# Pairing a minibinder with the edge strand of a heme-binding protein

The surface that the binder covers combines a β-strand with the face of a neighboring helix. The strand offers backbone groups for hydrogen bonding, and the helix presents isoleucine and methionine side chains among charged ones. The target is a heme-binding protein from Oceanospirillaceae, possibly a single domain of it, and the minibinder has 78 residues. All structures and binding effects described here are computed, and none has been measured.

Target sequence: MTTAAIQQTVAATESAIQLCMAAMEQAKSLQIQICVCVVDLAGEPLAAIRMNGAPLISPEVARKKAFTAVSFGKPTLDWQTNLANRQNVLLGLQSEPNFTFLGGGLPIKVNDTVVGAIGVSGGNEQQDIECATHAIQSVFHNN

Starting binder: DDDDDDDDEEVIRFEIIVWPPSDDVDEEEIIELALRLAERITELLGEPVEVTIKIESRRHRGRRYFVLDLEVRRRRRR

Predicted structure:
């Protein structure tokens, strides 16, 4: 393990914390309580936030949204359209313990390359997506 | 009754969990991240605040992680 590799690992963790904070900032603006989970390429968590008052199920749902988004490289909401007429695929994916088609999971891309994902749960579906989108835009600025 | 009742001045509480990718994470790096987090919270609120951060190290399935419990109290003006 080189010094450069160790520094890159710490920078990724710091970016994950920044993403969580930016999502929470948007949640406060929307007057909702959320949970956020940021995962790496392996779907392993790097950082998570749980706001006091967030729904009990939200930490797990946020993690599933992030896992699903990184696994397939696309927003979790896209699955709702994709699966509307593909019941066999839907049934197969529902057996996966970490899969969800609920909106609020977004892949994190740098130069069109997926490097991780963020998942947000706690508001309605549109609010969760807005928090996740805001977080990515705030930390990665049109990159 | 050693405190004023100001309905608009409350503790903000949240939890951050951090999973460093390496098992050999330097605890000083986690403390530094927590200090930067406290500074960012102060900037976002734009007023004097007291930030209390409790850091706990835990391990699950061989992976070390840190739980940061944050309490933010606005300084009362009374």
């Amino acid at each position: 393990m080189t010094t450069a590799a160790i520094q890159q690992t710490v920078a990724a963790t710091e970016s994950a914390i920044q993403l969580c904070m930016a999502a929470m900032e948007q949640a406060k603006s929307l007057q909702i309580q959320i949970c956020v989970c940021v995962v790496d390429l392996a779907g392993e968590p790097l950082a998570a936030i749980r706001m006091n008052g967030a729904p009990l199920i939200s930490p797990e749902v946020a993690r599933k949204k992030a896992f699903t988004a990184v696994s397939f490289g696309k927003p979790t909401l896209d699955w709702q359209t994709n699966l509307a007429n593909r019941q066999n695929v839907l049934l197969g994916l529902q057996s996966e313990p970490n899969f969800t088609f609920l909106g609020g999971g977004l892949p994190i891309k740098v130069n069109d390359t997926v490097v991780g994902a963020i998942g947000v749960s706690g508001g309605n579906e549109q609010q969760d997506i807005e928090c996740a989108t805001h977080a990515i835009q705030s930390v990665f600025h049109n990159n | 009754d050693d405190d004023d009742d100001d309905d608009d001045e409350e503790v903000i509480r949240f939890e951050i969990i951090v999973w460093p990718p390496s098992d050999d994470v330097d605890e000083e790096e986690i403390i530094e991240l927590a200090l930067r987090l406290a500074e960012r919270i102060t900037e976002l609120l734009g007023e004097p605040v007291e930030v209390t951060i409790k850091i706990e190290s835990r391990r699950h399935r061989g992976r070390r992680y840190f739980v940061l419990d944050l309490e933010v109290r606005r300084r009362r003006r009374r």

In the starting model, the binder's first strand runs alongside the target's. Binder Arg13, Glu15, Ile17 and Trp19 form backbone hydrogen bonds with target Asn52, Arg50, Ala48 and Leu46, respectively. Between them, binder Phe14, Ile16 and Val18 make nonpolar contacts. The binder's helix lies against the target's, with binder Leu33 on target Glu14 and Ile17, and binder Leu37 on target Met21.

Each trial makes substitutions in the template, the best design so far, and is compared with it. The starting binder is the first template.

## Trial 1: F14Y/L44Y/R63E

With F14Y/L44Y/R63E, predicted affinity is much lower, and the variant has no reliable placement. In the template, strand residue Phe14 rests on target Met24 and Met51, and helix residue Leu44 on target Glu25. Arg63, in the binder's third strand, pairs with target Glu44 and hydrogen-bonds to the backbone of target Pro45. The tyrosines add bulk and polarity, while Glu63 would face a like charge. Any of these could be responsible.

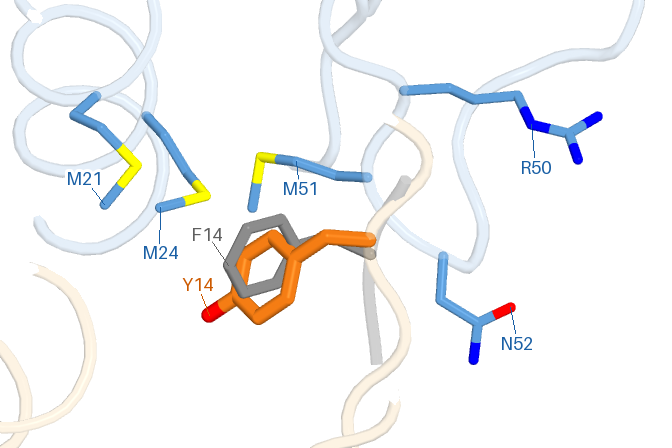
F14Y near target Met24 and Met51, with the old side chain in gray, the new one in orange and target residues in blue. The close-ups each come from a single predicted structure, whose polar contacts are dashed; some don't hold up in repeat predictions, and the text doesn't count them.

## Trial 2: E15Q/V18A/R40L

E15Q/V18A/R40L has a negative predicted effect, and its pose is uncertain. Glutamine lacks the charge with which binder Glu15 pairs with target Arg50, and alanine would cover less of target Ile17 than Val18 does. Helix residue Arg40 only grazes target Met21 and Glu25 in this template. The individual costs cannot be separated.

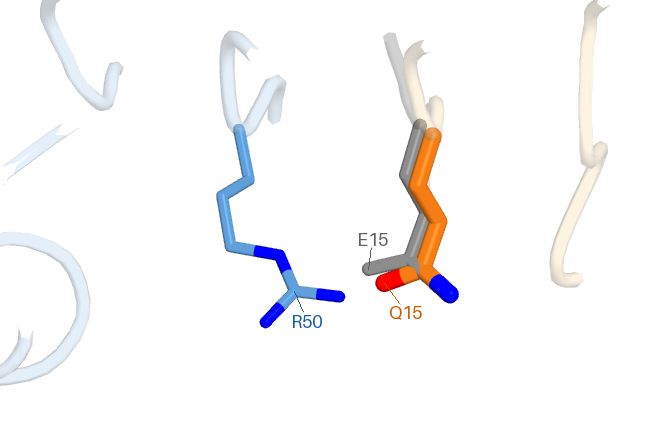
E15Q beside target Arg50, overlaid on the template's pose.

## Trial 3: E15Y

E15Y alone lowers predicted affinity and leaves the binding geometry unresolved. Tyrosine could still supply the backbone hydrogen bond to target Arg50, but not the salt bridge. This suggests that the acidic side chain matters at this strand position.

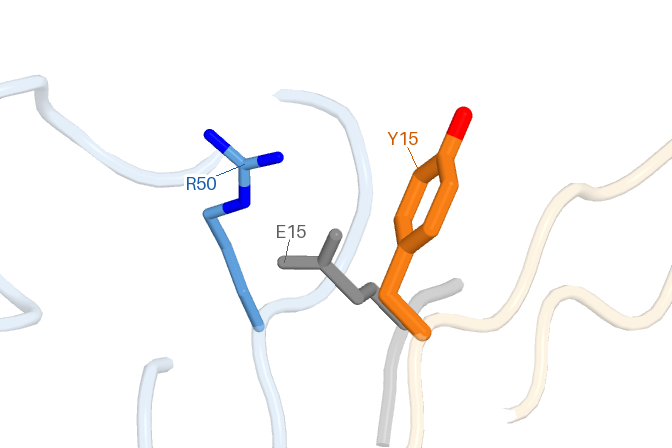
E15Y beside target Arg50, overlaid on the template's pose.

## Trial 4: E27P

For E27P, the predicted effect is negative, with no dependable pose. Binder Glu27 has no persistent contact with the target, so no lost interaction explains the result. It lies in the helix, where proline removes a backbone hydrogen-bond donor and may disturb the fold.

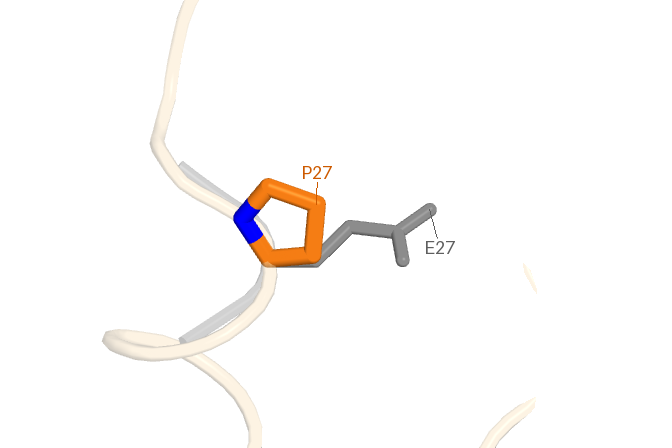
E27P overlaid on the template's pose, with no target residue close enough to draw.

## Trial 5: I16E

I16E sharply reduces predicted affinity, and the binder cannot be placed with confidence. In the template, Ile16 projects from the paired strand onto target Ile49. Glutamate would bring a charge into this hydrocarbon contact, probably giving up its hydration for little in return.

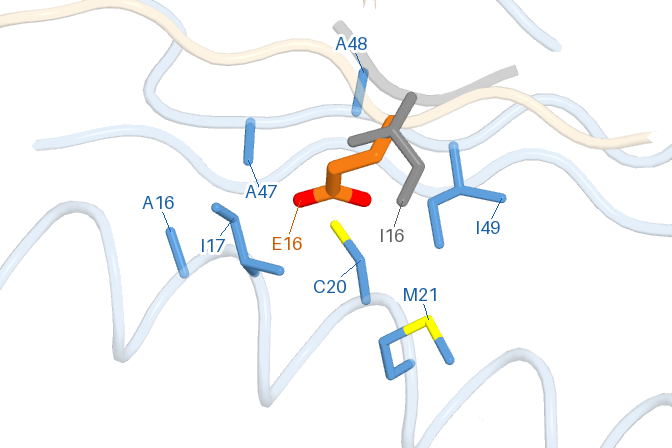
I16E near target Ile17, Met21 and Ile49, overlaid on the template's pose.

## Trial 6: F14I/L37V/L44I

With F14I/L37V/L44I, predicted affinity is higher, and this variant becomes the template. Binder Ile14 keeps the contact with target Met24 and exchanges target Met51 for Ile49. On the binder's helix, Val37 still meets target Met21, Ile44 reaches target Lys28 as well as Glu25, and the unchanged Ile41 now touches target Met24. Compact, branched side chains may let the surfaces fit more closely, although no single substitution can be credited.

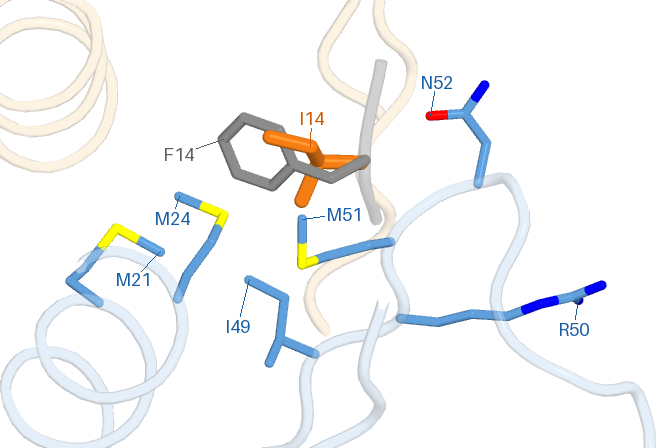
F14I among target Met24, Ile49 and Met51.

## Trial 7: E15Q/I17V/P21E/I44T

The predicted effect of E15Q/I17V/P21E/I44T is strongly negative. Binder Gln15 and Val17 preserve the backbone bonds to target Arg50 and Ala48. In the following loop, Pro21 had rested on target Thr9, whereas Glu21 only brushes target Ala12 and Leu46. Binder Thr44 gains a hydrogen bond to target Glu25 but loses target Lys28, and binder Ile41 shifts from target Met24 to Met21. Intact strand pairing appears insufficient when the side chains around it change.

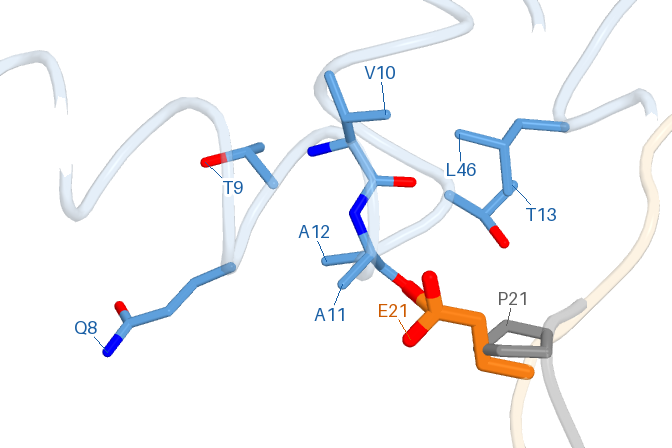
P21E near target Thr9, Ala12 and Leu46.

## Trial 8: I17E/V18S/L33F/I44M

I17E/V18S/L33F/I44M gives much lower predicted affinity and no trustworthy pose. In the template, binder Ile17 pairs through its backbone with target Ala48, Val18 and Leu33 both cover target Ile17, and Ile44 lies on target Glu25 and Lys28. Serine and phenylalanine would make the cover over target Ile17 more polar on one side and bulkier on the other. That is a plausible cause, but the substitutions are confounded.

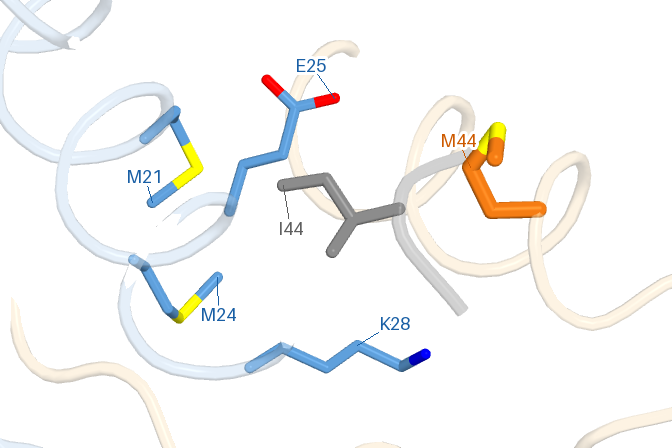
I44M near target Glu25 and Lys28, overlaid on the template's pose.

## Trial 9: E15K/I16T/I17L/L33F

With E15K/I16T/I17L/L33F, predicted affinity falls steeply and the pose is again uncertain. Binder Lys15 would put a positive charge beside target Arg50, Thr16 would offer less nonpolar surface to target Ile49, and Phe33 might crowd target Ile17. Binder Leu17 could in principle keep the backbone bond to target Ala48. The trial does not show which change dominates.

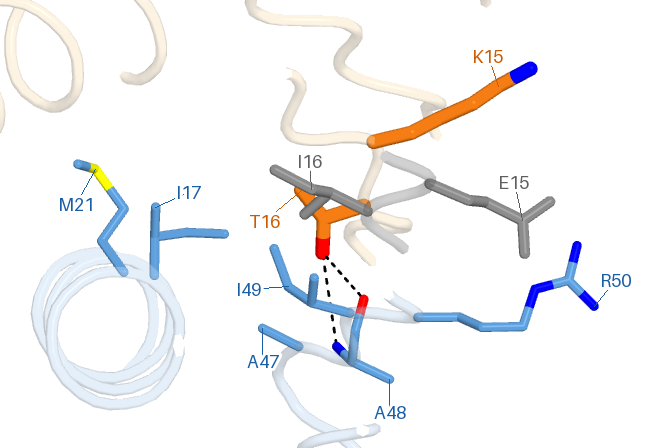
I16T and E15K near target Ile49 and Arg50.

## Trial 10: I16Y/I17Q/R40E/R63L

I16Y/I17Q/R40E/R63L has a large negative predicted effect, without a credible binding geometry. In the current template, binder Arg40 lies on target Met21 and forms a salt bridge with target Glu25, which Glu40 would repel. Leu63 cannot pair with target Glu44. On the binder's strand, Tyr16 may be too large for the space by target Ile49, while Gln17 need not disturb the bond to target Ala48.

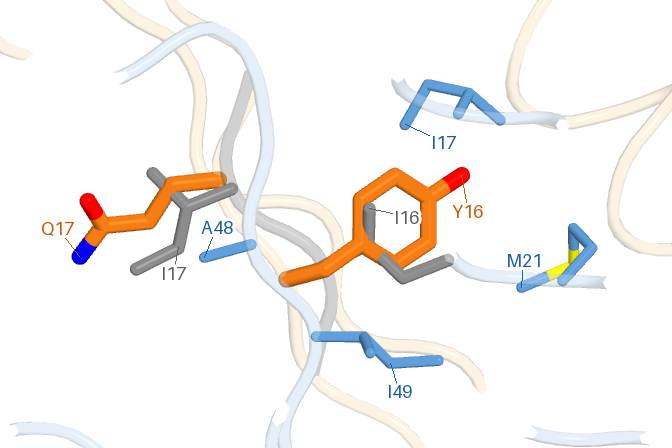
I16Y and I17Q near target Ala48 and Ile49, overlaid on the template's pose.

## Trial 11: I41E

I41E lowers predicted affinity. This helix residue gives up its contact with target Met24 and forms a salt bridge with target Lys28, while binder Ile44 and Leu45 lose their packing against that lysine. The new ion pair apparently does not repay the nonpolar contact it displaces.

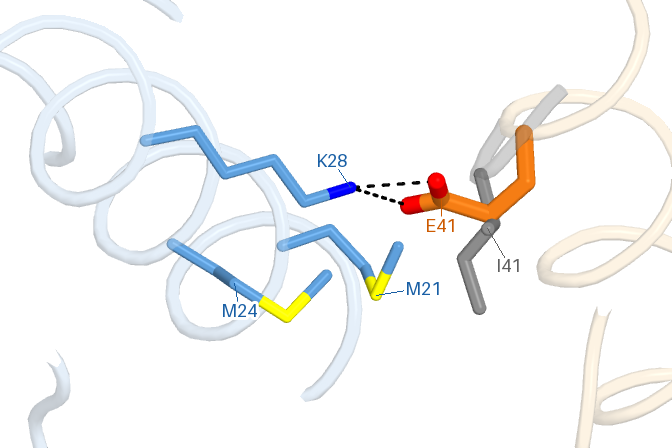
I41E near target Met21, Met24 and Lys28.

## Trial 12: R75A

The predicted effect of R75A is negative. Neither arginine nor alanine at this site in the binder's third strand holds a steady contact with the target. Elsewhere, binder Ile41 and Ile44 pick up target Met21, and Ile44 loses target Lys28. These shifts do not clearly explain the decline.

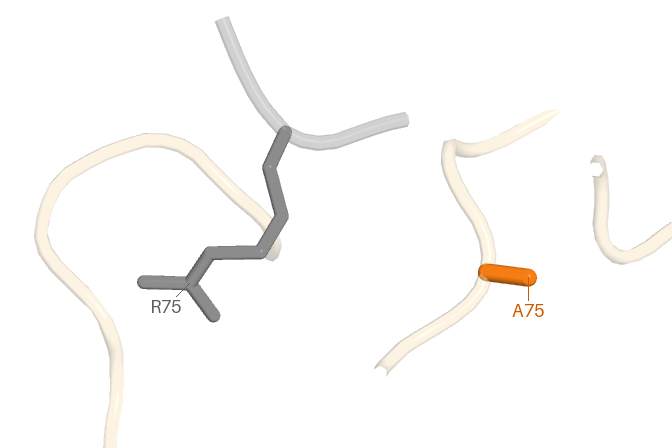
R75A with the template overlaid on the variant's pose and no target residue close enough to draw.

## Trial 13: R13T

R13T leaves predicted affinity essentially unchanged, and the template keeps arginine. Binder Thr13 makes the same backbone bond and packing contact with target Asn52. This end of the strand seems to need neither a long side chain nor a positive charge.

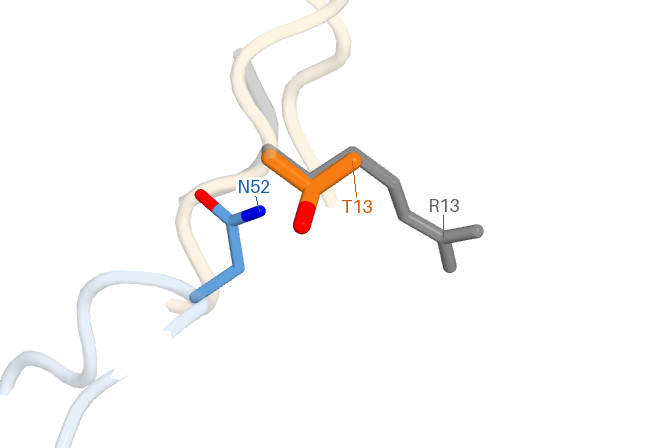
R13T beside target Asn52.

## Trial 14: I17E

With I17E alone, predicted affinity is higher, and the substitution enters the template. Binder Glu17 keeps the backbone bond to target Ala48 and now also packs against it, while binder Trp19 loses contact with target Ala47 and Ala48. Neighboring strand residues point in opposite directions, which may explain why glutamate suits position 17 but not 16. The contacts only partly account for the gain. The loss in trial 8, which included I17E, probably arose from the accompanying substitutions.

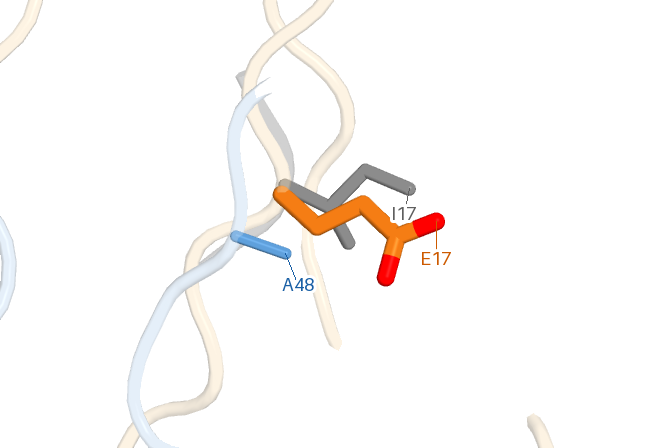
I17E beside target Ala48.

## Trial 15: D1N/I12N/T52R/D69L

D1N/I12N/T52R/D69L has a roughly neutral predicted effect and is not carried forward. These binder sites, at the N-terminus and in the strands, have no lasting target contact in the template. Asn12 now skims target Asn52, and binder Ile16 and Ile44 gain contact with target Met21, without evident benefit.

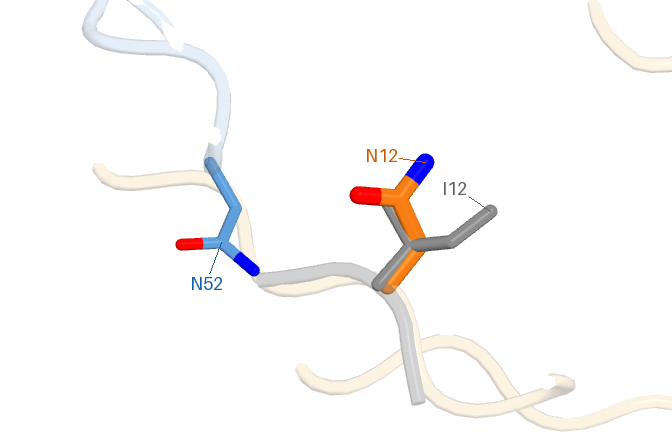
I12N near target Asn52.

## Trial 16: I12N

For I12N by itself, predicted affinity stays about the same, so the template stands. The site lies just before the binder's paired segment, and neither side chain engages the target steadily here. Binder Ile44 again picks up target Met21, a contact that seems to make little difference alone.

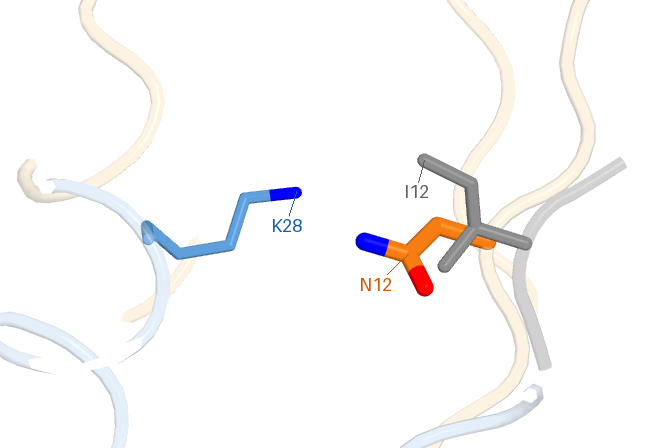
I12N with target Lys28.

## Trial 17: E9I

E9I makes no appreciable difference to predicted affinity and is set aside. Neither residue at this early position in the binder's first strand holds a target contact. Binder Ile41 gains target Met21 and Ile44 gains target Met24, but binder Leu45 loses target Lys28, and binder Arg74 approaches that like-charged lysine. These changes may offset one another.

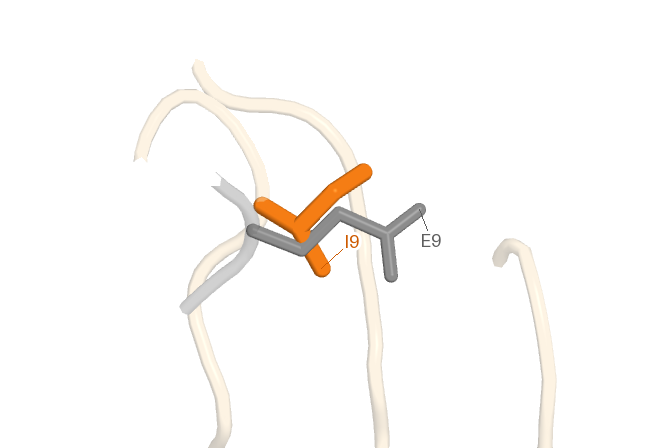
E9I, with no target residue close enough to draw.

## Trial 18: D1N/I12N/E47P/L68F

The predicted effect of D1N/I12N/E47P/L68F is positive, and the variant becomes the template. Of the new residues, only Asn12 reaches the target, lightly touching Asn52. Binder Ile41 and Ile44 gain target Met21, and binder Leu45 moves its packing from target Lys28 to Met24.

Because D1N and I12N also appear in the neutral trial 15, E47P and L68F are the likelier contributors. Proline could stiffen the loop after the binder's helix, and phenylalanine in the third strand could alter internal packing, but neither is tested alone.

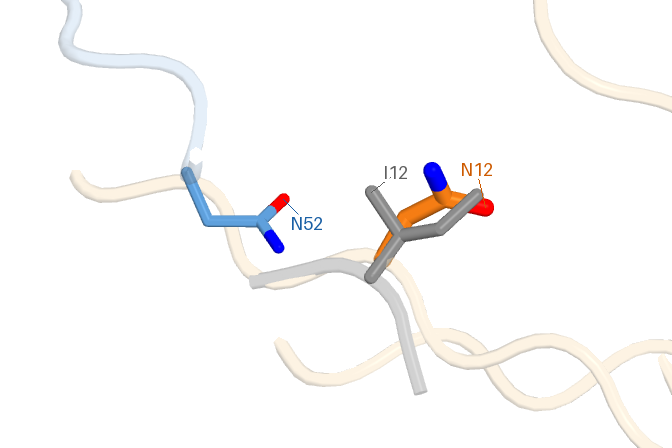
I12N next to target Asn52.

## Trial 19: E50S

With E50S, predicted affinity is about level, and the template is retained. This site in the binder's second strand has no steady target contact with either side chain. A hydrogen bond between the backbone of binder Ile44 and target Lys28 disappears at no apparent cost.

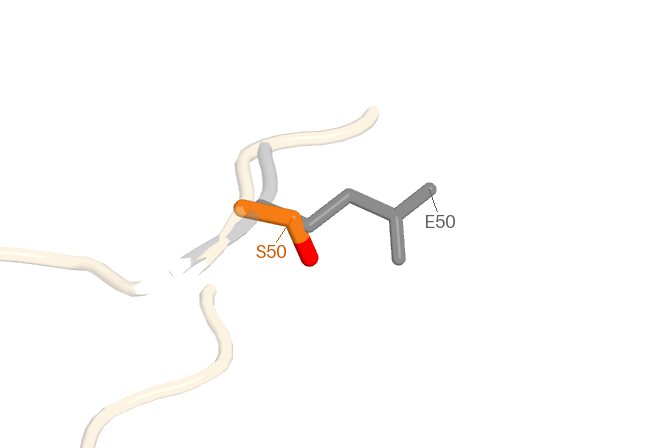
E50S, with no target residue close enough to draw.

## The resulting design and what the target asks of a binder

The best design is the variant from trial 18, carrying D1N/I12N/F14I/I17E/L37V/L44I/E47P/L68F. Its predicted affinity is much higher than that of the starting binder, and its interface is modelled with confidence.

Final binder: NDDDDDDDEEVNRIEIEVWPPSDDVDEEEIIELALRVAERITEILGPPVEVTIKIESRRHRGRRYFVFDLEVRRRRRR

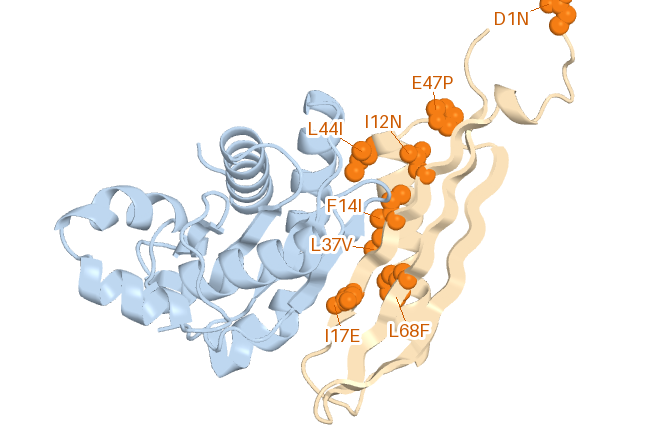
The final complex, with the target in pale blue, the binder in pale orange and side chains that differ from the start as orange spheres.

The predictions favor a strand whose backbone, at binder positions 13, 15, 17 and 19, pairs with target Asn52, Arg50, Ala48 and Leu46. Position 13 accepts arginine or threonine, 15 does best with glutamate opposite target Arg50, and 17 prefers glutamate to isoleucine. Trp19, never varied, covers target Pro45 and Leu46.

They also favor a continuous aliphatic surface beside that strand. Binder Ile14 and Ile16 meet target Ile49, and binder Val18 and Leu33 cover target Ile17. Binder Val37, Ile41, Ile44 and Leu45 spread over target Met21 and Met24. At the rim, binder Arg40 pairs with target Glu25, and binder Arg63 bonds to the backbone of target Pro45. Apart from positions 16 and 41, these preferences rest on combined substitutions or modelled contacts.

The clearest things to avoid, according to the predictions, are glutamate at binder positions 16 or 41, tyrosine at 15, proline at 27 and alanine at 75. Added bulk in the packed surface and charge reversals at the rim are also suspect, although they are tested only in combination.